User: The target is the Na+-translocating membrane potential-generating system MpsC domain-containing protein from Bacillales.

Target sequence: MDQSFKKKLSILYNEINKEMFNVGVQSQKIYTIENQALIYAKINRLPVFNMLGEERKELLLSLESAVASSFKNLLKERIEATFNMPVTAVFKDYDPGTGYICTVISFDKTLTK

Starting antibody Fv, numbered sequentially along each chain: VH: EVQLQQSGAELVKPGASVKLSCTASGFDFEDVSVHWVKQRPEKGLEWIGRILPYNGETKYDPKFQDKATITADTSSNTAYLQLSSLTSEDTAVYYCAGRLDVDTIYWGQGTTLTVSS VL: DIQMTQSPASLSASVGETVTITCRASGNIFMLLAWYQQKQGKSPQLLVYNAKSLTDGVPSRFSGSGSGTQYSLKINSLQPEDFGSYYCQHWGPRGNTFGGGTKLEIK

The predicted pose of the binder on its target:
Amino acid sequence: MDQSFKKKLSILYNEINKEMFNVGVQSQKIYTIENQALIYAKINRLPVFNMLGEERKELLLSLESAVASSFKNLLKERIEATFNMPVTAVFKDYDPGTGYICTVISFDKTLTK
Amino acid sequence: EVQLQQSGAELVKPGASVKLSCTASGFDFEDVSVHWVKQRPEKGLEWIGRILPYNGETKYDPKFQDKATITADTSSNTAYLQLSSLTSEDTAVYYCAGRLDVDTIYWGQGTTLTVSS
Amino acid sequence: DIQMTQSPASLSASVGETVTITCRASGNIFMLLAWYQQKQGKSPQLLVYNAKSLTDGVPSRFSGSGSGTQYSLKINSLQPEDFGSYYCQHWGPRGNTFGGGTKLEIK
Repeated sequence: MDQSFKKKLSILYNEINKEMFNVGVQSQKIYTIENQALIYAKINRLPVFNMLGEERKELLLSLESAVASSFKNLLKERIEATFNMPVTAVFKDYDPGTGYICTVISFDKTLTK
Repeated sequence: EVQLQQSGAELVKPGASVKLSCTASGFDFEDVSVHWVKQRPEKGLEWIGRILPYNGETKYDPKFQDKATITADTSSNTAYLQLSSLTSEDTAVYYCAGRLDVDTIYWGQGTTLTVSS
Repeated sequence: DIQMTQSPASLSASVGETVTITCRASGNIFMLLAWYQQKQGKSPQLLVYNAKSLTDGVPSRFSGSGSGTQYSLKINSLQPEDFGSYYCQHWGPRGNTFGGGTKLEIK
């Protein structure tokens, strides 16, 4: 039951990555604690973000913020459609030094069924 | 066996209100989303809205926001559709549907509502 | 709001033919699309979910395809029992909009 939830979430997280970035995640691991799911994944950053110069730094930050916001919205929509559970929050952060991304999804009820 | 049993046909006058019911059996009512769908032959299927019985959260198509009220009673495993200020445009078959998962949806048999002066 | 435009509205075909029904969404729906069959006097039945996945018990002559805003249902080797109406539906947390429907008549 817990494994079925994690498997479905893993698949849809990877599908969203493919849809937005044309590649899935390199690896991922999912943890559940009460009403939260944590996805720890290794991703490929789009090379174009590394090519912009210092004078375009603020544009790059705005673009990355918009992409992250779109990803979180799409993730929320897909999860709510798949699991019949409102998503109360999505947190996402990225460590550029390692290429790891952490996503935490809060629900309105406990996941331990 | 899984079943969604809808209330019987209704004949009502314009301007009145009506409350249709949909009673679930054979599955956990708190695990589904319950959807209401209107069907007129010339318009096809129209999604009205849905409720999550476990927390009472509803969502509606904007066209039905001021027409429809969806409720659920988890103690009786029953969802309701209330339609207000009825007109002839409300004459239709109304379905309830329970979605357990992306691949699993159960349909009621439909309730015919006729609005006639 | 996402609007679904389904075509054709009606279709006549012979047993054994291949037919295709299309749905266009007003914005990207990211494969959150279902196809239903409805026979006259009966409730709709789910054929395809997530745009491409067949519901258990649906014959393999049915297939769904598409991405983004464009989706299709294909019926290969049409059978007499395939007569009826077909609907696409976007399944999303912000809306659950149906297409206008396609009436399939077997001749």

Expert: All structures and outcomes here are computed predictions, not laboratory measurements.

User: Heavy Asp101 forms a salt bridge with target Lys8, and light Pro93 rests against target Glu77. What do Asp101 to Thr and Pro93 to Phe do?

Expert: This mutant is predicted to bind more tightly and becomes the parent sequence. Thr101 hydrogen-bonds to the target's Thr82 backbone, while Phe93 covers target Glu80, Asn84, Met85 and Pro86. Burying that ring plausibly helps, though either substitution could contribute.

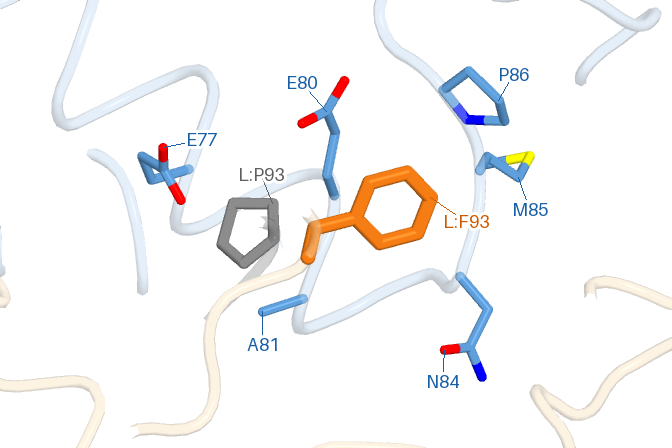
Light Pro93 to Phe, old side chain gray and new orange, with target residues including Glu80, Met85 and Pro86 in blue. Each close-up shows one of several predicted models, with close polar atoms joined by dashes; the text follows the consensus of the predictions, so the two can differ.

User: What about light Phe30 to Asn with light Asn96 to Arg?

Expert: Phe30 touches target Leu74 and bonds through its backbone to target Arg78; Asn96 has no stable contact. Predicted binding is about the same, so the parent sequence stays. Asn30 keeps both contacts, suggesting the ring is dispensable, and Arg96 finds no partner.

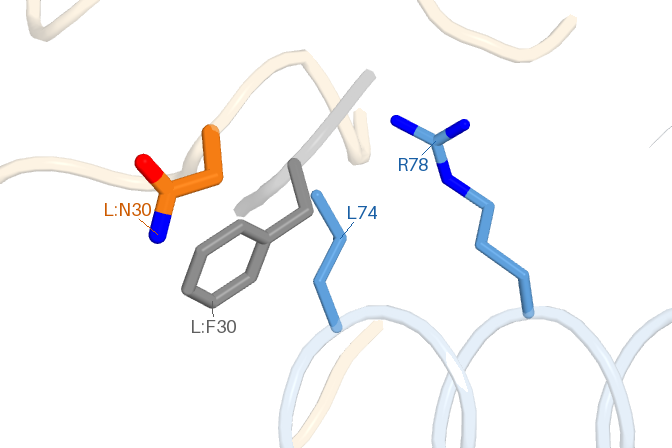
Light Phe30 to Asn beside target Leu74 and Arg78.

User: And light Phe30 to Asn with heavy Val32 to Leu, where the valine only grazes target Asn84?

Expert: It is a comparable predicted binder and is not kept. Asn30 adds hydrogen bonds to target Glu77 and Arg78, Leu32 remains peripheral, and heavy Leu52 leaves target Pro86. The gains and loss may cancel.

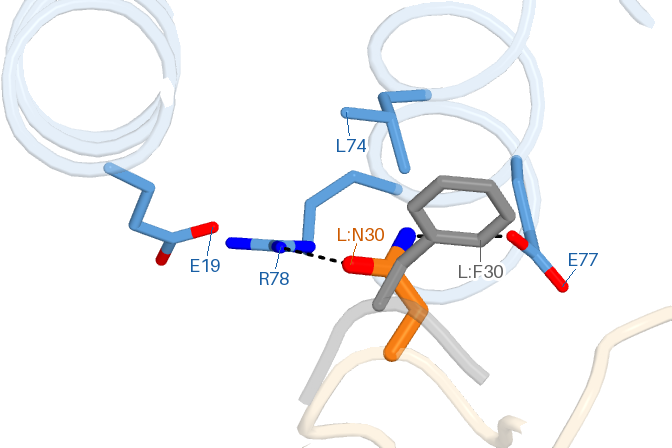
Light Phe30 to Asn near target Leu74, Glu77 and Arg78.

User: Heavy Tyr54 lies against target Asp108 and Lys109, hydrogen-bonding to the former, and heavy Leu100's backbone bonds to target Asn84. How do Tyr54 to Arg and Leu100 to Asp fare?

Expert: The mutant is predicted to bind more weakly. Arg54 forms a salt bridge with Asp108, but Asp100 scarcely reaches the target, and heavy Asn55 and Thr101 lose their hydrogen bonds to it. The new charge pair apparently cannot compensate.

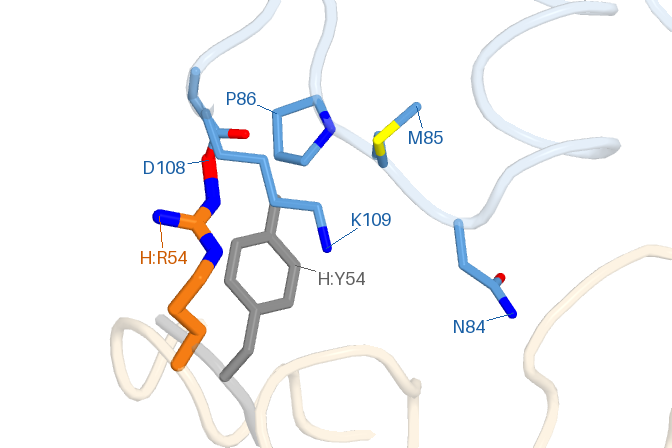
Heavy Tyr54 to Arg beside target Asp108 and Lys109.

User: Suppose heavy Tyr54 to Arg comes with light Arg94 to His instead?

Expert: Arg94 forms salt bridges with target Glu77 and Glu80, close to the target's positive Lys76. The result is a poorer predicted binder. His94 makes only a hydrogen bond to Glu80, and Arg54 pairs with target Asp108 but approaches target Lys109. Both repulsion and the lost bridges could contribute.

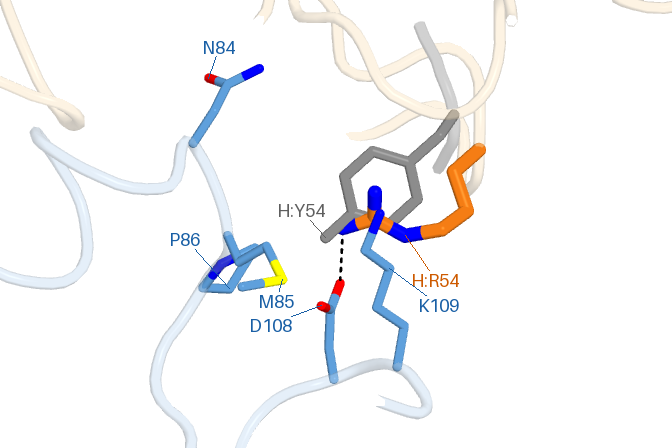
Heavy Tyr54 to Arg with target Pro86, Asp108 and Lys109.

User: At those same sites, what about heavy Tyr54 to Ser and light Arg94 to Asn?

Expert: This mutant is predicted to bind far more weakly. Its placement on the target is too uncertain for contacts to explain why.

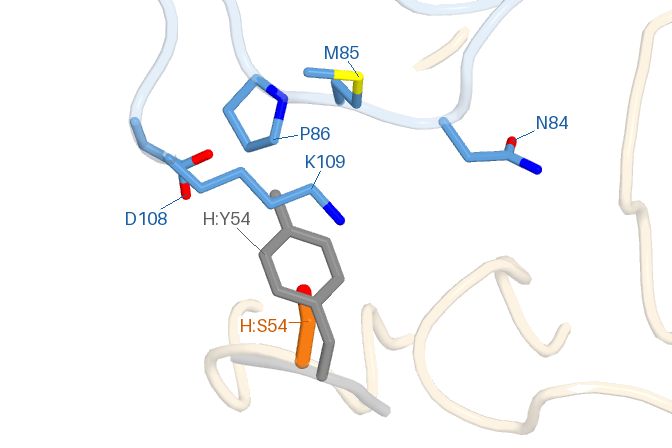
Heavy Tyr54 to Ser, shown with target Asp108 and Lys109.

User: How about heavy Tyr54 to Leu with heavy Thr101 to Glu, replacing the partners of target Asp108 and Thr82?

Expert: It is a poorer predicted binder, so the parent sequence still stands. Glu101 pairs with target Lys8, but Leu54 has no lasting contact. The antibody shifts and loses hydrogen bonds to target Asn84 and Asp108, which probably outweighs the salt bridge.

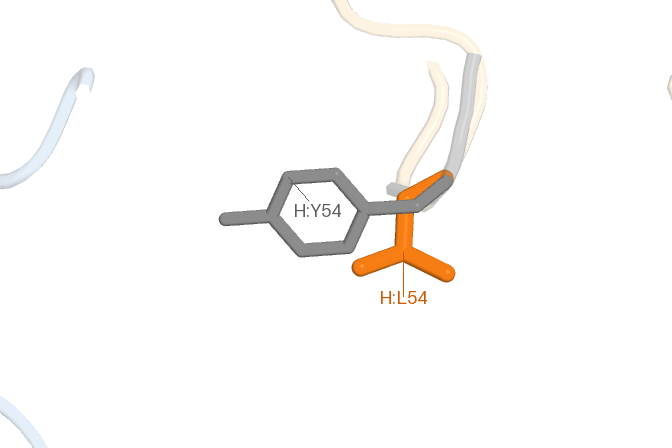
Heavy Tyr54 to Leu, with the old binder overlaid on the new pose.

User: What happens with heavy Arg99 to Val plus light Phe30 to Asn, Trp91 to Ala and Arg94 to Asn?

Expert: Arg99's backbone bonds to target Asn84, Trp91 brushes target Ala81, and Phe30 and Arg94 contact the helix as before. The mutant is predicted to bind more tightly, and all four substitutions enter the parent sequence. Val99 keeps the backbone bond, Asn30 hydrogen-bonds to target Glu77 and Arg78, and Ala91 and Asn94 make little contact. Heavy Val102 gains a backbone bond with target Thr82, and heavy Asp103 pairs with target Lys8. Shedding bulk may let the loops settle, but no single substitution can take credit.

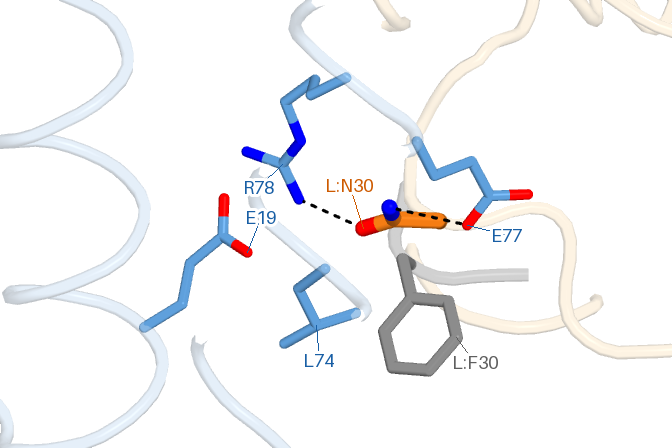
Light Phe30 to Asn among target Leu74, Glu77 and Arg78.

User: Light Phe93 covers target Glu80 and Asn84 through Pro86, while light Asn96 is unengaged. What do Phe93 to Leu and Asn96 to Arg give?

Expert: Predicted binding hardly changes, and neither is kept. Leu93 still meets Glu80 and Asn84, and Arg96 stays unengaged. A smaller hydrophobic residue seems adequate at light 93.

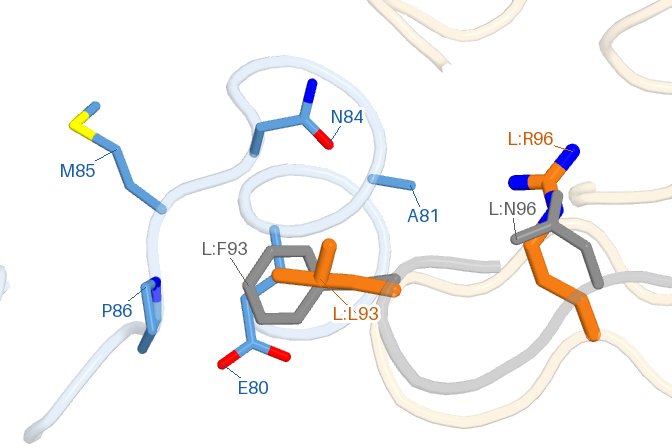
Light Phe93 to Leu and Asn96 to Arg, with target Glu80, Asn84 and Pro86.

User: And light Phe93 to Gln with heavy Leu52 to Ile, where both old residues touch target Pro86?

Expert: That is a much poorer predicted binder. Ile52 retains Pro86, while Gln93 touches target Glu80 and hydrogen-bonds to target Asn84, which loses its bond to heavy Leu100. A polar amide may be a poor replacement for hydrophobic cover.

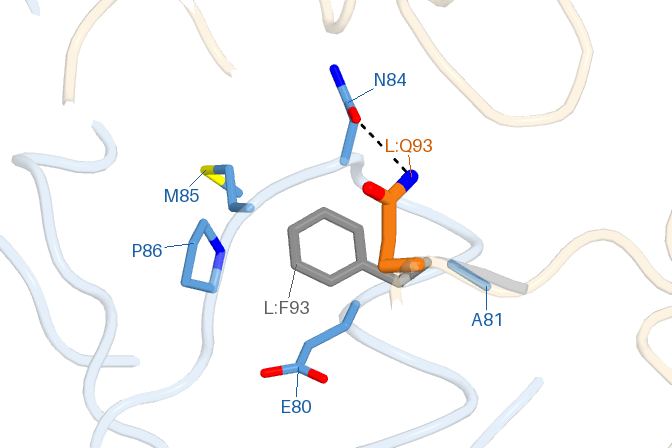
Light Phe93 to Gln near target Glu80, Asn84 and Pro86.

User: What of heavy Leu52 to Met and Val99 to Ala, with light Asn30 to Ser and Phe93 to Ser?

Expert: The old residues touch the target from Leu74 to Pro86, as described. The mutant is predicted to bind far more weakly. Met52 and Ala99 preserve their contacts, but Ser30 has only a backbone bond to target Arg78, and Ser93 reaches only target Glu80. The short serines are the likelier cause.

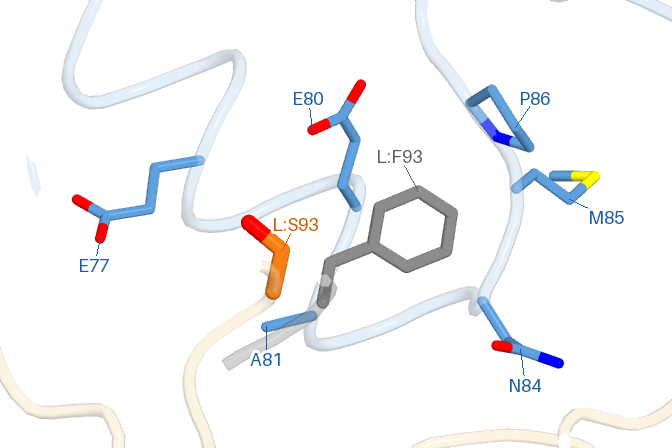
Light Phe93 to Ser with target Glu80, Met85 and Pro86.

User: Light Asn30 bonds to target Glu77 and Arg78. What about Asn30 to Trp with light Phe93 to Asn?

Expert: A much poorer predicted binder results, leaving the parent sequence in place. Trp30 lies against target Met20 and Leu74 without those side-chain bonds, and Asn93 engages only target Glu80. Either loss could matter.

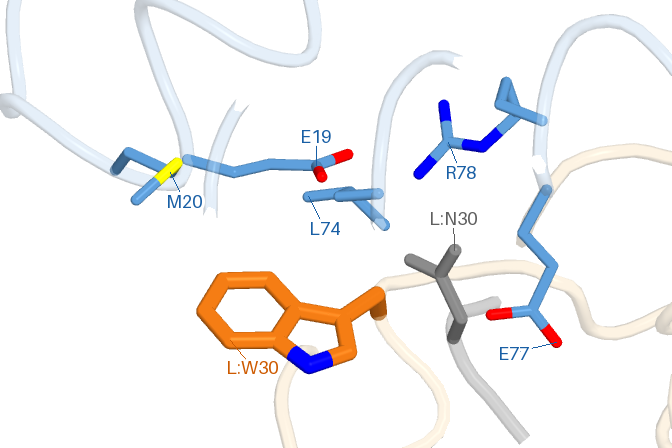
Light Asn30 to Trp near target Met20, Leu74 and Arg78.

User: Heavy Asn55 hydrogen-bonds to target Asp108. How does Asn55 to Tyr fare with light Phe93 to Met?

Expert: It is predicted to bind about equally well and is not adopted. Tyr55 rests on target Pro86 and Asp108, while heavy Tyr54 loses Asp108. Met93 covers target Glu80, Asn84 and Met85, again suggesting that hydrophobicity matters more than aromaticity.

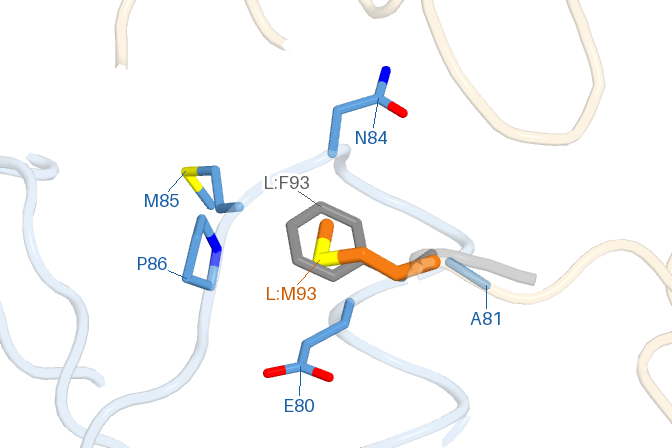
Light Phe93 to Met beside target Glu80, Asn84 and Met85.

User: What do heavy Leu52 to Gly and Asn55 to Asp do, given the old contacts with target Pro86 and Asp108?

Expert: Predicted binding is similar, and the parent sequence stays. Neither new residue holds a contact, but light Asn50 and Phe93 pick up target Thr82 and Ala81, respectively. The lost contacts appear replaceable.

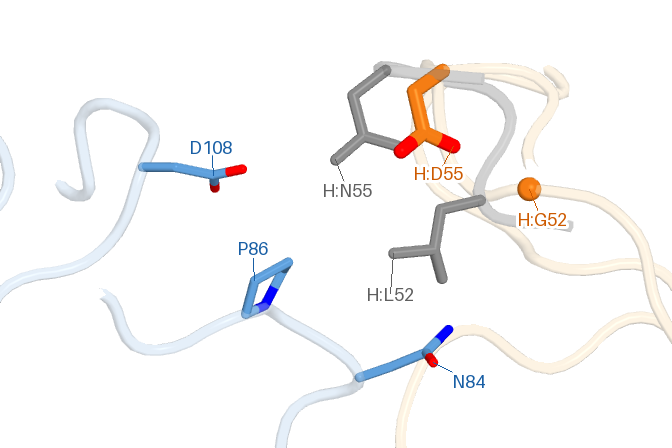
Heavy Leu52 to Gly and Asn55 to Asp, with target Pro86 and Asp108.

User: And heavy Thr101 to Asp with light Ala91 to Pro?

Expert: Thr101 now only skims target Lys8, Thr82 and Asn84, and Ala91 grazes target Ala81. The mutant is predicted to bind much more weakly and is dropped. Asp101 pairs with Lys8 and Pro91 stays marginal, while heavy Leu100 and light Asn30 lose hydrogen bonds to target Asn84 and Glu77. Proline's rigidity or the added charge may distort the loops.

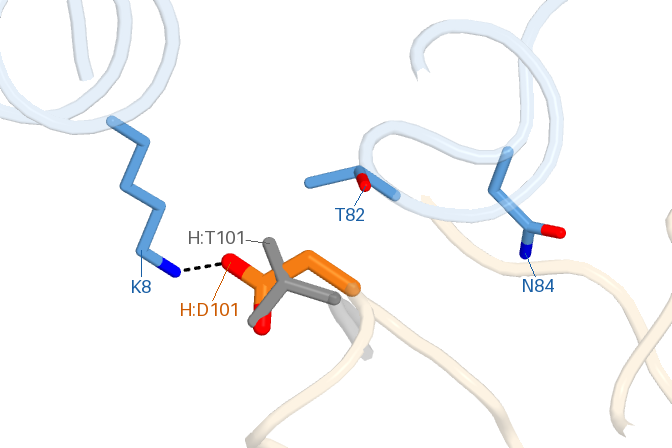
Heavy Thr101 to Asp near target Lys8, Thr82 and Asn84.

User: Heavy Val102 touches target Thr82 and shares a backbone hydrogen bond with it; light Ser53 has no regular partner. What about Val102 to Ala and Ser53 to His?

Expert: This is a better predicted binder and becomes the parent sequence. Ala102 keeps both interactions, His53 hydrogen-bonds to target Glu15, and light Asn50 bonds to Thr82. Histidine's reach may extend the interface, or the smaller alanine may allow a closer fit.

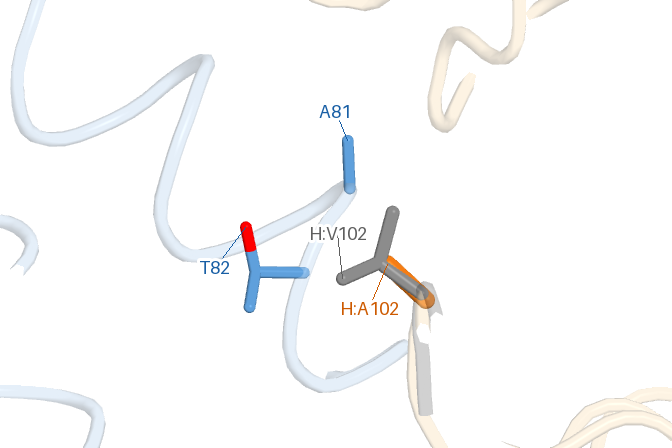
Heavy Val102 to Ala beside target Ala81 and Thr82.

User: What follows from heavy Asp31 to Ser and Val32 to Leu, with light Asn30 to Leu and His53 to Ser?

Expert: Asp31 pairs with target Lys113, Val32 is unengaged, Asn30 bonds to target Leu74, Glu77 and Arg78, and His53 to target Glu15. The mutant is a far poorer predicted binder. Leu30 retains packing and its backbone bond, but the other three lack stable contacts. The combined loss of polar interactions is the likely reason.

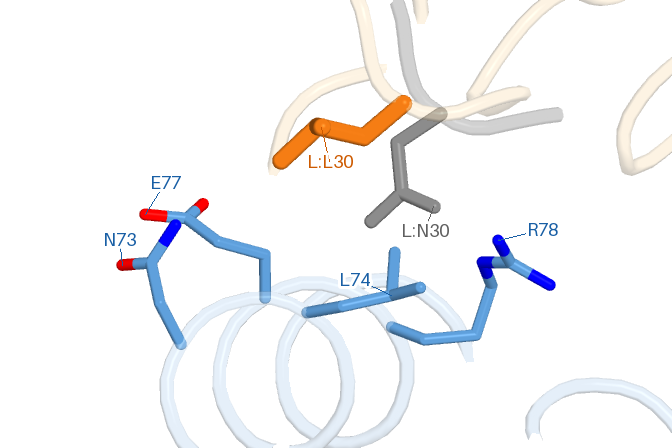
Light Asn30 to Leu with target Leu74, Glu77 and Arg78.

User: Heavy Tyr54 still contacts target Asp108 and Lys109, and light Ala91 brushes target Ala81. What about Tyr54 to Lys and Ala91 to Ser?

Expert: Predicted binding is essentially level, so neither is kept. Both new residues hardly meet the target, and heavy Asp31 loses target Lys113. The contacts do not explain this tolerance.

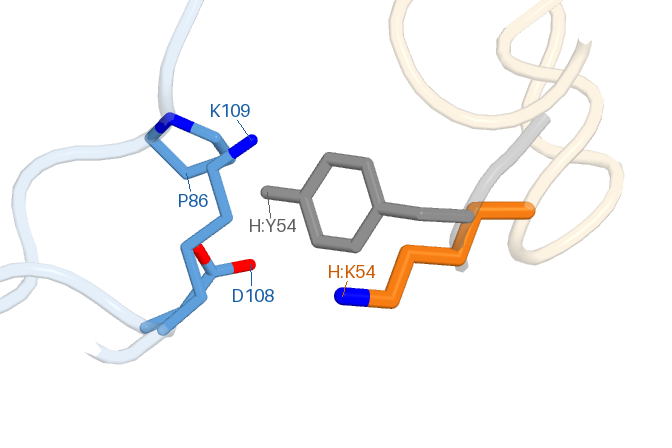
Heavy Tyr54 to Lys near target Asp108 and Lys109.

User: Which design is best overall?

Expert: The current parent sequence, predicted to bind far more tightly than the start, with a confidently modelled interface. It carries heavy Val99, Thr101 and Ala102, and light Asn30, His53, Ala91, Phe93 and Asn94.

Final sequence: VH: EVQLQQSGAELVKPGASVKLSCTASGFDFEDVSVHWVKQRPEKGLEWIGRILPYNGETKYDPKFQDKATITADTSSNTAYLQLSSLTSEDTAVYYCAGVLTADTIYWGQGTTLTVSS VL: DIQMTQSPASLSASVGETVTITCRASGNINMLLAWYQQKQGKSPQLLVYNAKHLTDGVPSRFSGSGSGTQYSLKINSLQPEDFGSYYCQHAGFNGNTFGGGTKLEIK

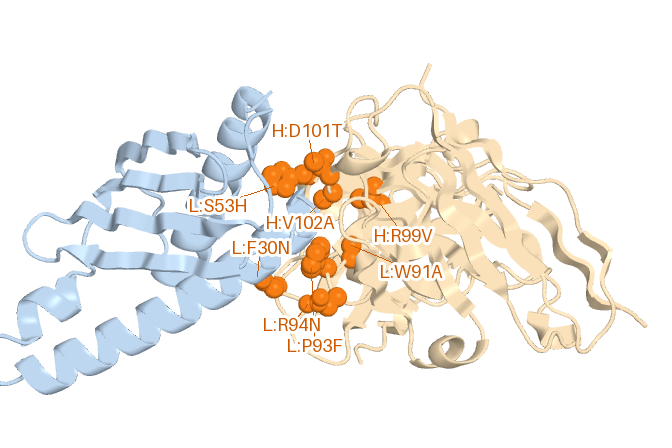
The final complex, target pale blue and binder pale orange, with side chains that differ from the start as orange spheres.

User: What does this target want from a binder?

Expert: Substitutions always come in groups here, so individual preferences are inferred. Most consistently, the predictions favor a sizeable hydrophobic residue at light 93, over the target's Glu80 to Pro86 patch: Phe, Leu or Met rather than Gln, Ser or Asn. At light 30 they favor Asn against target Leu74, Glu77 and Arg78, with Phe comparable earlier, over Ser, Trp or Leu.

They also favor compact residues at heavy 99 and 102, whose backbones bond to target Asn84 and Thr82. Around the rim, the favored design pairs light His53 with target Glu15, heavy Asp103 with target Lys8, and heavy Asp28 and Asp31 with target Lys113. Tyr is the safest choice at heavy 54, although Lys is tolerated, and heavy 52 and 55 are more forgiving. The predictions argue against Pro at light 91 and acids at heavy 100 or 101, even where a salt bridge forms.